The target is a phosphatidylethanolamine-binding protein from Actinomycetes.

Target sequence: MTGQPRGGIRMRSNDFDDHRTLPRWCGKDEGNRPPALEWDGVPEGTAELALICEDPDAPGGNFLHWLVSAIPPSTRGLGGGAELPPDAVEHRNDFGRRGWDGPRPPAGDQPHRYFFRLYAVSRPLRLTAESTSDDLRDALHGAELAHGDLVGLYQR

Starting minibinder: MIKRLSKEEAEKLIKKYGKDMKKEKYFLPDDKTVTASYFKYNGKYYLEGKYYNGKPQYYEVDSEDELKEAIKEVLENFFS

This is the structural model for those sequences.
């Protein structure tokens, strides 16, 4: 363990290092699978975890690739072929599907940054599969106990 | 050949040679749009694909067929 995480949760992946390239198989047109994510530092008093992946470099602005809410606080990872916890909610992403859809940044762009963020909250967020990333941000107000970040790069 | 241009390269060409660009509007989900503006200079076509939020993408292409392909690529690039 190096450095203290800013939000109290330490995220990592066996598939990529922070601020480094995601595996090719994560891409929308390549294999379309989420990378393995693991974390520690979920504080006591956490009622729920929420995981989001967004591309802020997208032409239309913040593009939602993955949002999973109602994750049990005892959960220590998602992705990489792991089964989703039974009560977790996969949200509609900006491709129009529920769950993960991978990077597809414009050919000729510099690599886009795909931000994976995990939030630990003190009370249930009460989100549904149709709730948006903005709905998540609103629900976090006054409820966030901790967060973790991990950034992957992808270029076509 | 369809070639992506940098903003700097494209803006210089548009400033010098893009006085009377043709414009076409294309639709994305949720009433969002792309404006495709293009001109021909020195045997090539130059495309600005500008998203509803003002963000542009620029291409240089060799033919009208490639111009149509580049416009399609701008639309697909929205889904990043």
């Amino acid at each position: 363990m190096t450095g203290q995480p800013r939000g109290g949760i330490r995220m990592r992946s066996n598939d990529f290092d922070d601020h480094r390239t995601l595996p090719r198989w994560c891409g929308k047109d390549e294999g379309n699978r989420p990378p393995a994510l693991e974390w520690d530092g979920v504080p006591e008093g956490t009622a729920e975890l929420a995981l989001i992946c967004e591309d802020p470099d997208a032409p239309g602005g913040n593009f939602l690739h993955w949002l999973v809410s109602a994750i049990p606080p005892s959960t220590r990872g998602l992705g990489g072929g792991a089964e989703l916890p039974p009560d977790a909610v996969e949200h509609r992403n900006d491709f129009g599907r529920r769950g993960w859809d991978g990077p597809r940044p414009p050919a000729g762009d510099q690599p886009h940054r795909y931000f994976f963020r995990l939030y630990a909250v003190s009370r249930p967020l009460r989100l549904t599969a149709e709730s948006t990333s903005d709905d998540l941000r609103d629900a976090l107000h006054g409820a966030e106990l901790a967060h973790g970040d991990l950034v992957g790069l992808y270029q076509r | 050949m369809i070639k992506r241009l940098s903003k700097e390269e494209a803006e210089k060409l548009i400033k010098k040679y893009g006085k009377d660009m043709k414009k076409e509007k294309y639709f994305l989900p949720d009433d969002k749009t792309v404006t495709a503006s293009y001109f021909k200079y020195n045997g090539k076509y130059y495309l600005e694909g500008k998203y509803y939020n003002g963000k542009p993408q620029y291409y240089e292409v060799d033919s009208e067929d490639e111009l149509k392909e580049a416009i399609k690529e701008v639309l697909e690039n929205f889904f990043s």

Every structure and every change in binding described here is predicted by computation, not measured.

## Candidate 1: N53K

The binder's loop residue Asn53 hydrogen-bonds to the backbone of the target's Pro59. Assume N53K is introduced. Is binding predicted to drop relative to the parent, the best design so far?

Prediction: Yes, it drops. Lys53 only grazes the target's Pro59, Gly60 and Gly61, and the binder's Lys55 stops resting on Pro59. A short amide probably meets this backbone more readily than a long, flexible lysine. The starting design remains the parent.

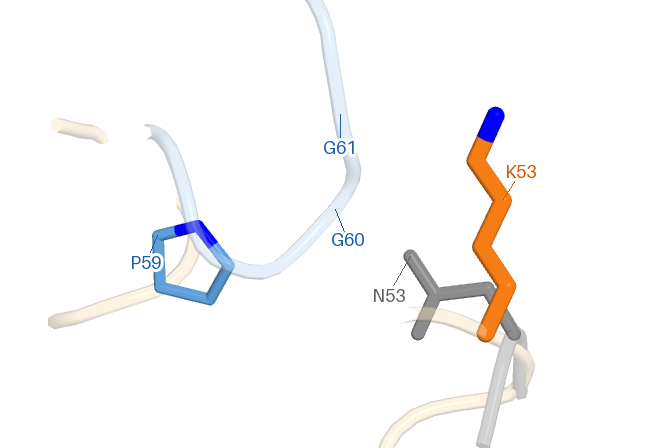
N53K beside the target's Pro59, Gly60 and Gly61, with the old side chain gray, the new one orange and target residues blue. In every panel, a dashed line is a polar contact in that particular model; some don't hold up in repeat predictions, and the text doesn't count them.

## Candidate 2: N77V

Asn77, in the binder's second helix, lies against the target's Pro106 and hydrogen-bonds to Arg156. True or false: the N77V variant is predicted to outperform the parent.

Prediction: False, it falls far short, and no reliable bound arrangement emerges. Valine cannot hydrogen-bond through its side chain, and its branched shape suits helices poorly; either could contribute. Asn77 stays.

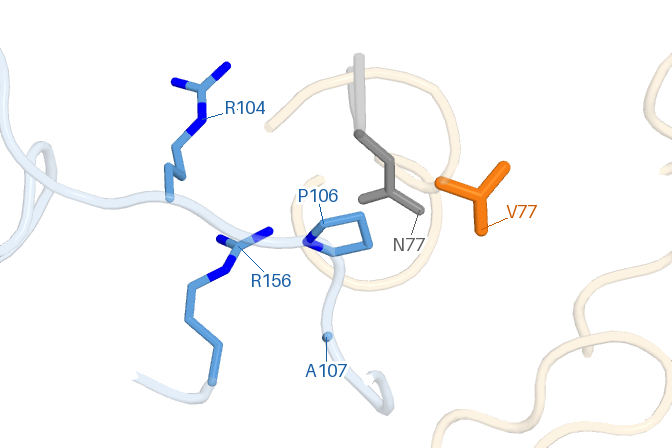
N77V with the target's Arg104, Pro106, Ala107 and Arg156.

## Candidate 3: Y52S and F78Q

The binder's loop residue Tyr52 and helix residue Phe78 both rest on the target's Gly60, and Tyr52 also hydrogen-bonds to its backbone. Would you expect Y52S with F78Q to loosen the binder's hold?

Prediction: Yes, greatly. Ser52 has no lasting contact, Gln78 just brushes the target's Phe63, and the binder's Asn53 and Lys55 let go of Pro59. New hydrogen bonds, from binder Lys32 to the target's Gly60 backbone and binder Ser80 to target Asp55, do not compensate. Glycine leaves a bare backbone that rings can cover, which may explain the loss, though the swaps cannot be separated here. Neither is kept.

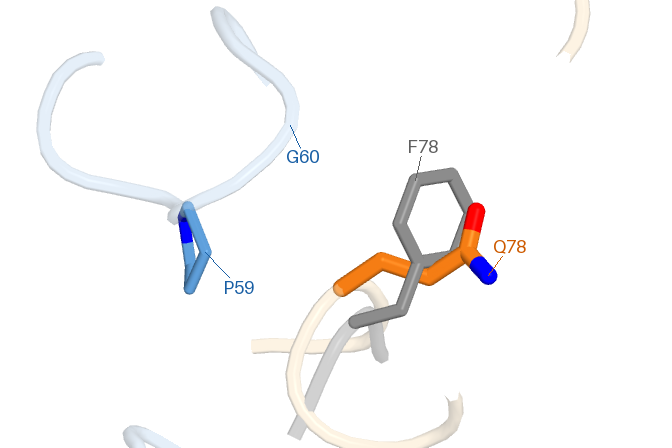
F78Q near the target's Pro59 and Gly60.

## Candidate 4: F79W

Phe79, in the binder's terminal loop, sits against the target's Phe63 and Phe95. Is the design predicted to be a worse binder than the parent after F79W?

Prediction: Yes, it binds worse. Trp79 touches the same aromatic residues, so the contacts do not explain the decline. The larger indole may fit less comfortably between them. Phe79 stays.

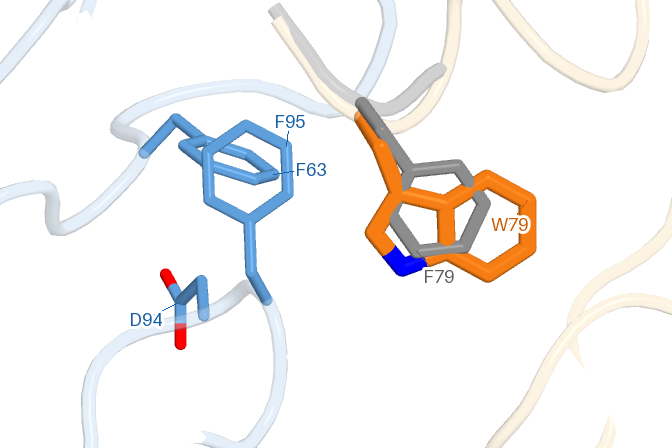
F79W beside the target's Phe63, Asp94 and Phe95.

## Candidate 5: F78L and S80E

The binder's Phe78 covers the target's Gly60. Its last residue, Ser80, nestles against Ala58 and uses its backbone to hydrogen-bond with the target's Arg104 backbone and Tyr114. Do F78L and S80E weaken predicted binding?

Prediction: Yes, by a wide margin, leaving no trustworthy model of the complex. Leucine lacks a flat ring, while glutamate adds bulk and charge at a closely held chain end. Either could be responsible, and both are dropped.

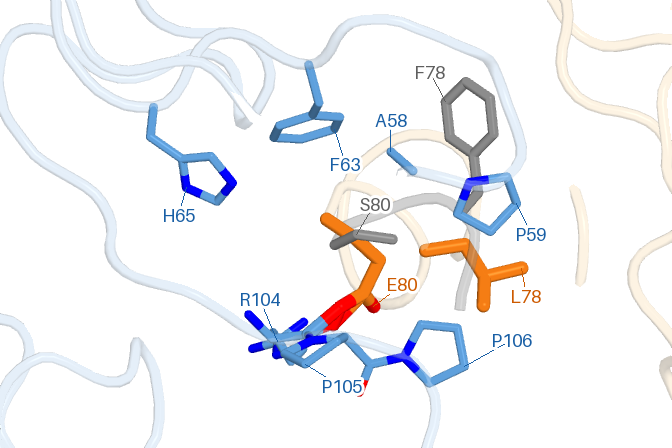
S80E and F78L with the target's Ala58, Pro59, Phe63, His65 and Arg104 to Pro106.

## Candidate 6: E73K and F78Y

In the binder's second helix, Glu73 only skims the target's Ala107, while Phe78 lies on Gly60. Assume E73K and F78Y are introduced. Is binding predicted to drop?

Prediction: Yes, steeply, and the binder's placement becomes uncertain. Tyrosine preserves the ring, whereas lysine reverses a charge on a helix facing the target's Arg104 and Arg156. Repulsion is plausible, but this pair cannot establish it. The parent is unchanged.

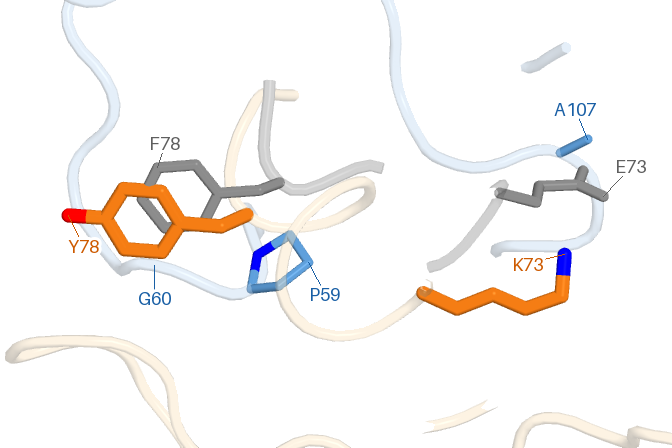
F78Y and E73K near the target's Pro59, Gly60 and Ala107.

## Candidate 7: Y52T

The binder's Tyr52 leans on the target's Gly60 and hydrogen-bonds to its backbone. True or false: the Y52T variant is predicted to outperform the parent.

Prediction: False, it underperforms. Thr52 makes no consistent contact. As in candidate 3, the binder's Lys32 picks up the Gly60 backbone while Asn53 and Lys55 lose Pro59. Serine and threonine seem too short to replace tyrosine, which may also steady its neighbors. Tyr52 stays.

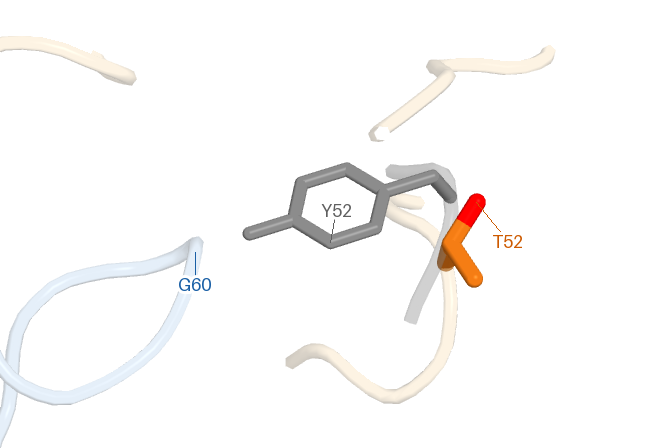
Y52T beside the target's Gly60.

## Candidate 8: R4N and N77W

Arg4, in a loop near the binder's start, forms a salt bridge with the target's Asp109 and hydrogen-bonds to the Ala107 backbone. The binder's Asn77 engages Pro106 and Arg156. Would you expect R4N with N77W to loosen the hold?

Prediction: Yes, severely, with no dependable docking. Asparagine lacks arginine's reach and charge, and tryptophan may crowd the space beside Pro106. Their separate effects are unknown, and neither is retained.

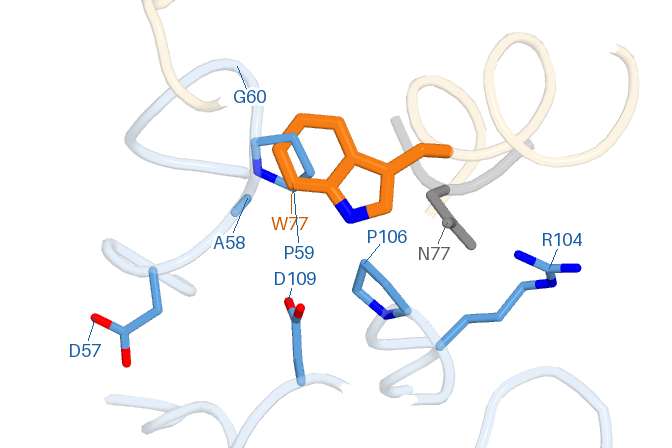
N77W overlaid on the parent's pose, with the target's Asp57 to Gly60, Arg104, Pro106 and Asp109.

## Candidate 9: E76R

Glu76, in the binder's second helix, forms a salt bridge with the target's Arg104. Is the design predicted to bind worse than the parent after E76R?

Prediction: Yes, much worse, and it finds no convincing position on the target. The swap removes Arg104's acidic partner and puts a like charge there, probably turning attraction into repulsion. Glu76 stays.

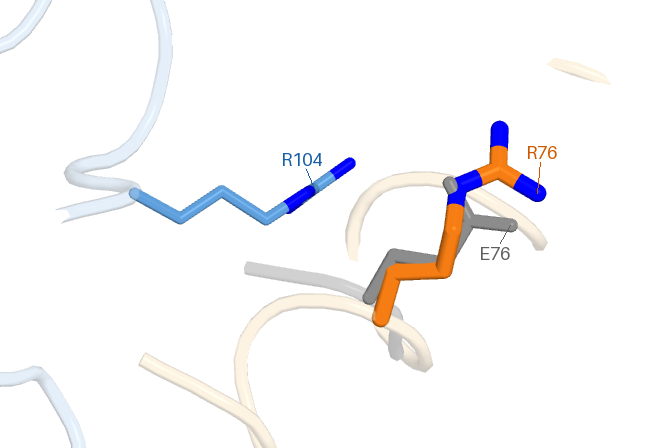
E76R overlaid on the parent's pose, beside the target's Arg104.

## Candidate 10: Y51M and F79L

Tyr51, on the binder's third strand, rests on the target's Pro59, and the binder's Phe79 meets Phe63 and Phe95. Do Y51M and F79L make this a weaker binder in the model?

Prediction: Yes, far weaker, with no reliable bound structure. Both replacements are hydrophobic, which suggests that at least one site needs a ring's shape as well as a nonpolar surface. The pair is discarded.

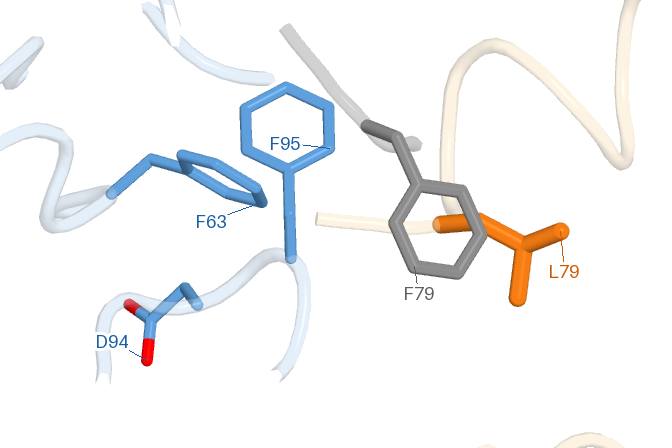
F79L overlaid on the parent's pose, with the target's Phe63, Asp94 and Phe95.

## Candidate 11: F78K

The binder's Phe78 lies against the target's Gly60. Assume F78K is introduced. Is binding predicted to drop?

Prediction: Yes, sharply, and the complex cannot be modelled with confidence. This lone swap shows that the position matters in the model. A flexible, charged chain probably cannot cover the glycine as a ring does. Phe78 stays.

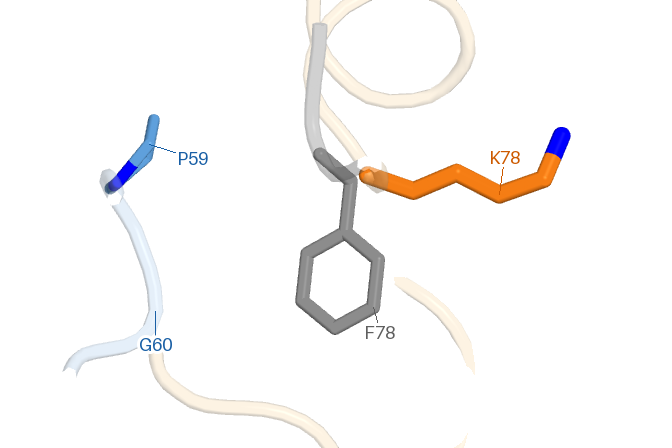
F78K near the target's Pro59 and Gly60.

## Candidate 12: K55H

Lys55, on the binder's fourth strand, leans against the target's Pro59. True or false: the K55H variant is predicted to outperform the parent.

Prediction: True, it does. His55 rests on the same proline, so no new partner accounts for the gain. A compact ring may sit against proline more neatly than a mobile lysine. The K55H design becomes the parent.

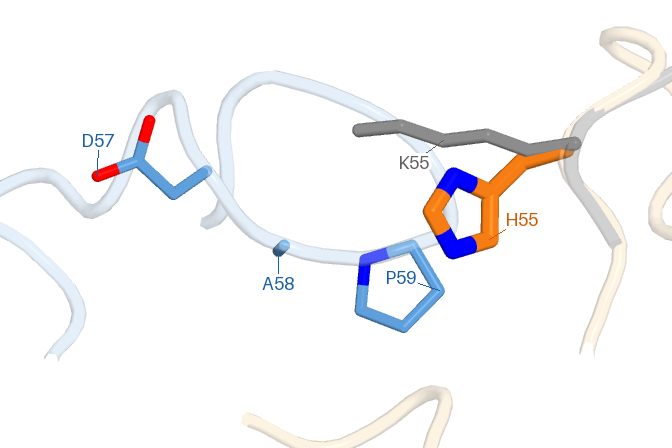
K55H beside the target's Asp57, Ala58 and Pro59.

## Candidate 13: R4Q and F79Y

The binder's Arg4 bonds with the target's Asp109 and Ala107 backbone, while its Phe79 sits against Phe63 and Phe95. Would you expect R4Q with F79Y to loosen the hold?

Prediction: Yes, it loosens. Gln4 settles on the target's Gly108 without the salt bridge or hydrogen bond, and Tyr79 keeps the aromatic contacts. The lost charge pair is a likely cause, though the added hydroxyl could also matter. Neither swap is kept.

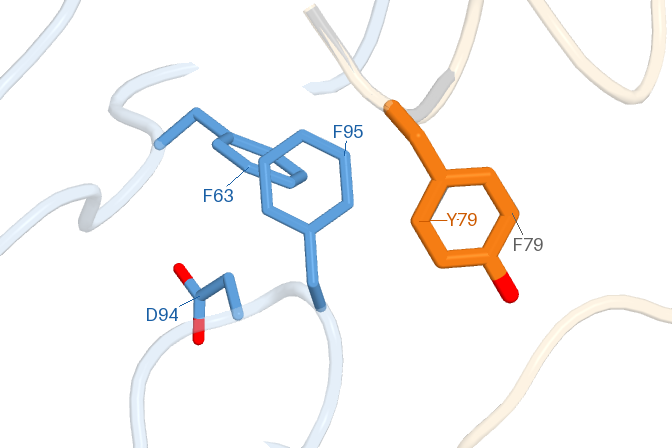
F79Y beside the target's Phe63, Asp94 and Phe95.

## Candidate 14: E76L

The binder's Glu76 pairs with the target's Arg104. Is the design predicted to bind worse than the parent after E76L?

Prediction: Yes, far worse, with no credible bound arrangement. Leucine suits a helix and carries no repelling charge, so losing the salt bridge appears damaging in itself, beyond any repulsion in candidate 9. Glu76 stays.

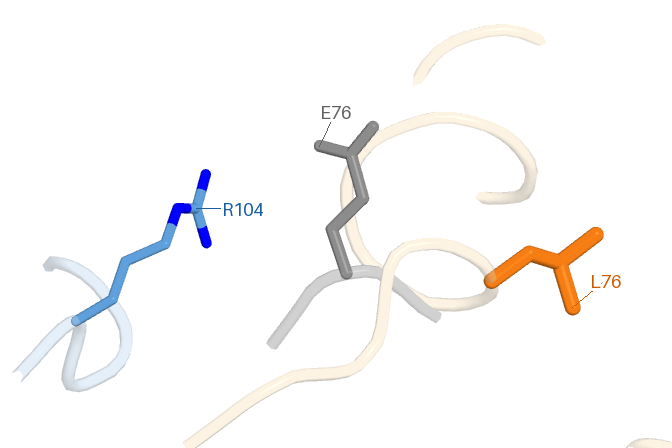
E76L overlaid on the parent's pose, beside the target's Arg104.

## Candidate 15: Q57M and F78Y

Gln57, on the binder's fourth strand, only brushes the target's Pro59 and Pro106, and the binder's Phe78 covers Gly60. Do Q57M and F78Y weaken predicted binding?

Prediction: No, it is about the same. Met57 fits against both prolines and Tyr78 still covers Gly60, but the added contact brings no net gain. Tyrosine appears tolerable here, which points toward E73K as the problem in candidate 6, although the parent has since changed. Neither swap is carried forward.

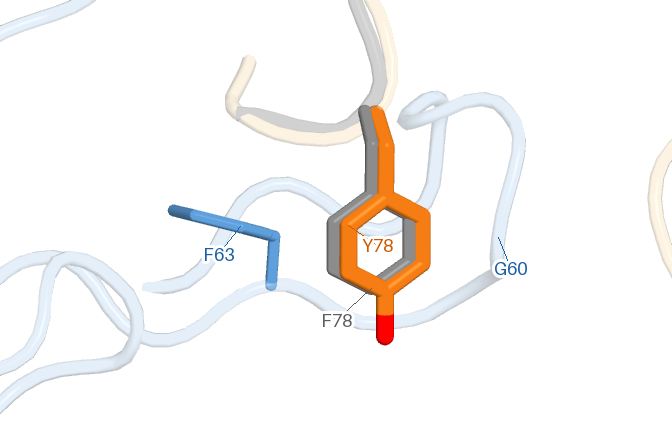
F78Y near the target's Gly60 and Phe63.

## Candidate 16: E76A and S80H

The binder's Glu76 pairs with the target's Arg104, and its Ser80 tucks against Ala58 with backbone hydrogen bonds to Arg104 and Tyr114. Assume E76A and S80H are introduced. Is binding predicted to drop?

Prediction: Yes, heavily, and the binder's position is unresolved. Given the other swaps at 76, losing the acid could be enough, though histidine may also crowd the chain end. Both are dropped.

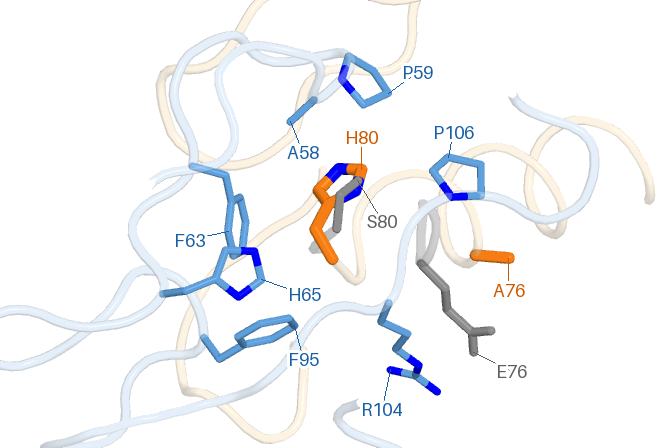
S80H and E76A with the target's Ala58, Pro59, Phe63, His65, Phe95, Arg104 and Pro106.

## Candidate 17: R4L and F79W

The binder's Arg4 holds the target's Asp109 and Ala107 backbone, and its Phe79 meets Phe63 and Phe95. True or false: the variant with R4L and F79W is predicted to outperform the parent.

Prediction: False, it does far worse. Leu4 lies against the target's Gly108 and Asp109 but cannot form a salt bridge. Trp79 keeps the aromatic partners, and the binder's Asn53 gains a hydrogen bond to the Gly60 backbone. Lost charge and added bulk may both count. The parent stands.

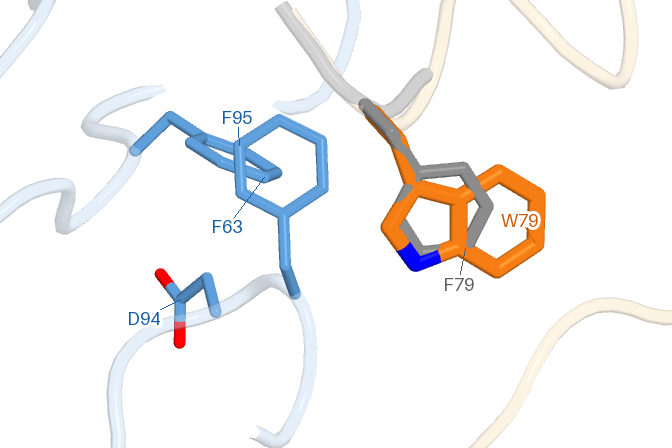
F79W with the target's Phe63, Asp94 and Phe95.

## Candidate 18: F79W

The parent, now carrying His55, still sets Phe79 against the target's Phe63 and Phe95. Would you expect F79W alone to loosen its hold?

Prediction: Yes, greatly. Trp79 again touches the same residues, leaving the loss unexplained by contacts, though a poor fit remains plausible. This swap could account for much of candidate 17's decline, so that result says little about Leu4. Phe79 stays.

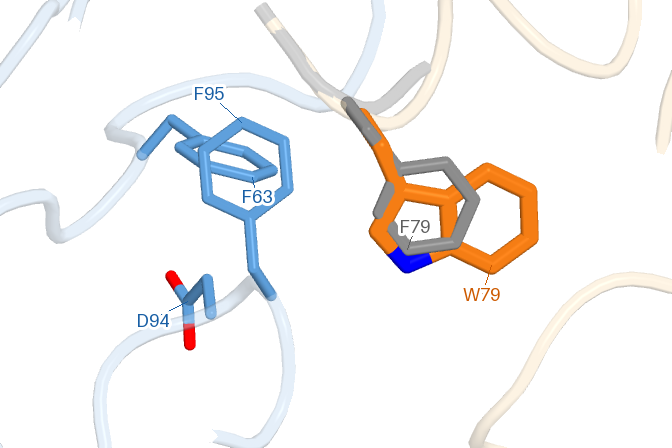
F79W near the target's Phe63, Asp94 and Phe95.

## Candidate 19: F78Y and S80A

The binder's Phe78 rests on the target's Gly60, while its Ser80 touches Ala58 and hydrogen-bonds to Arg104 and Tyr114. Is the design predicted to bind worse than the parent after F78Y and S80A?

Prediction: No, it binds better. Tyr78 and Ala80 keep their predecessors' contacts, which therefore do not explain the gain. The hydrogen bonds at 80 use the backbone, so serine's hydroxyl seems dispensable, and a methyl may suit Ala58 better. Neither swap appears alone, so the credit belongs to the pair. Both are kept.

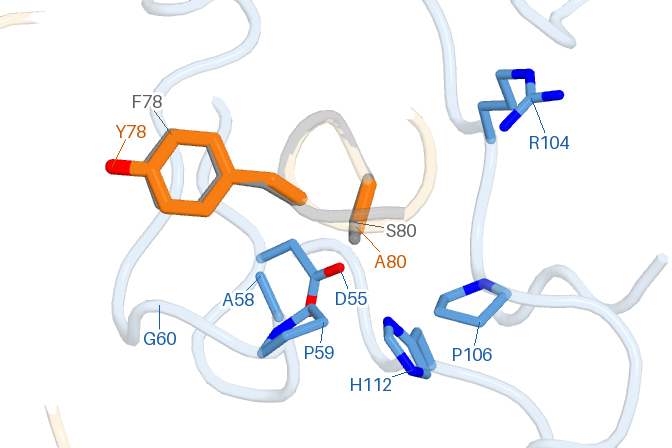
S80A and F78Y with the target's Asp55, Ala58 to Gly60, Arg104, Pro106 and His112.

## What the target wants

The best design overall carries K55H, F78Y and S80A, and is predicted to bind better than the starting one. Its confidently modelled interface also includes a salt bridge from binder Glu73 to target Arg156.

Final sequence: MIKRLSKEEAEKLIKKYGKDMKKEKYFLPDDKTVTASYFKYNGKYYLEGKYYNGHPQYYEVDSEDELKEAIKEVLENYFA

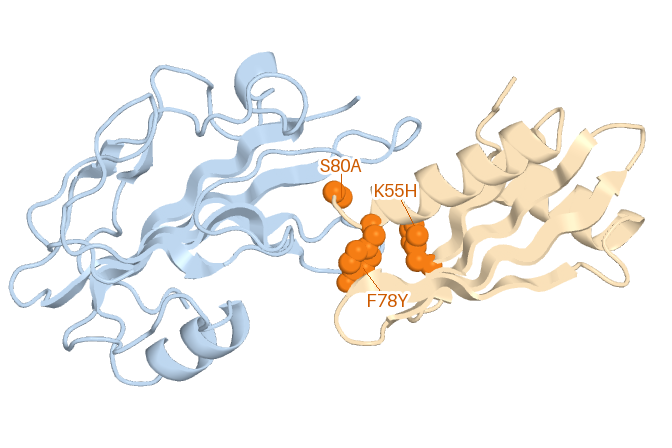
The whole final complex, with the target pale blue, the binder pale orange and side chains that differ from the start as orange spheres.

The predictions favor rings around the target's Pro59 and Gly60: binder Tyr51, Tyr52, His55 and an aromatic residue at 78, with Asn53 bonding to the loop's backbone. Against the target's Phe63 and Phe95, they prefer phenylalanine to tryptophan at binder position 79. At 80 they favor a small residue whose backbone can reach the target's Arg104 and Tyr114.

They also favor matched polar partners: binder Glu76 for target Arg104, Asn77 and probably Glu73 for Arg156, and probably Arg4 for Asp109. The evidence at binder positions 4, 51, 73 and 80 comes only from paired swaps.

The changes to avoid, according to the predictions, are removing the acid at binder position 76, shortening Tyr52, placing lysine at 53 or 78, replacing Asn77 with valine, and adding bulk at 79 or, less certainly, 80.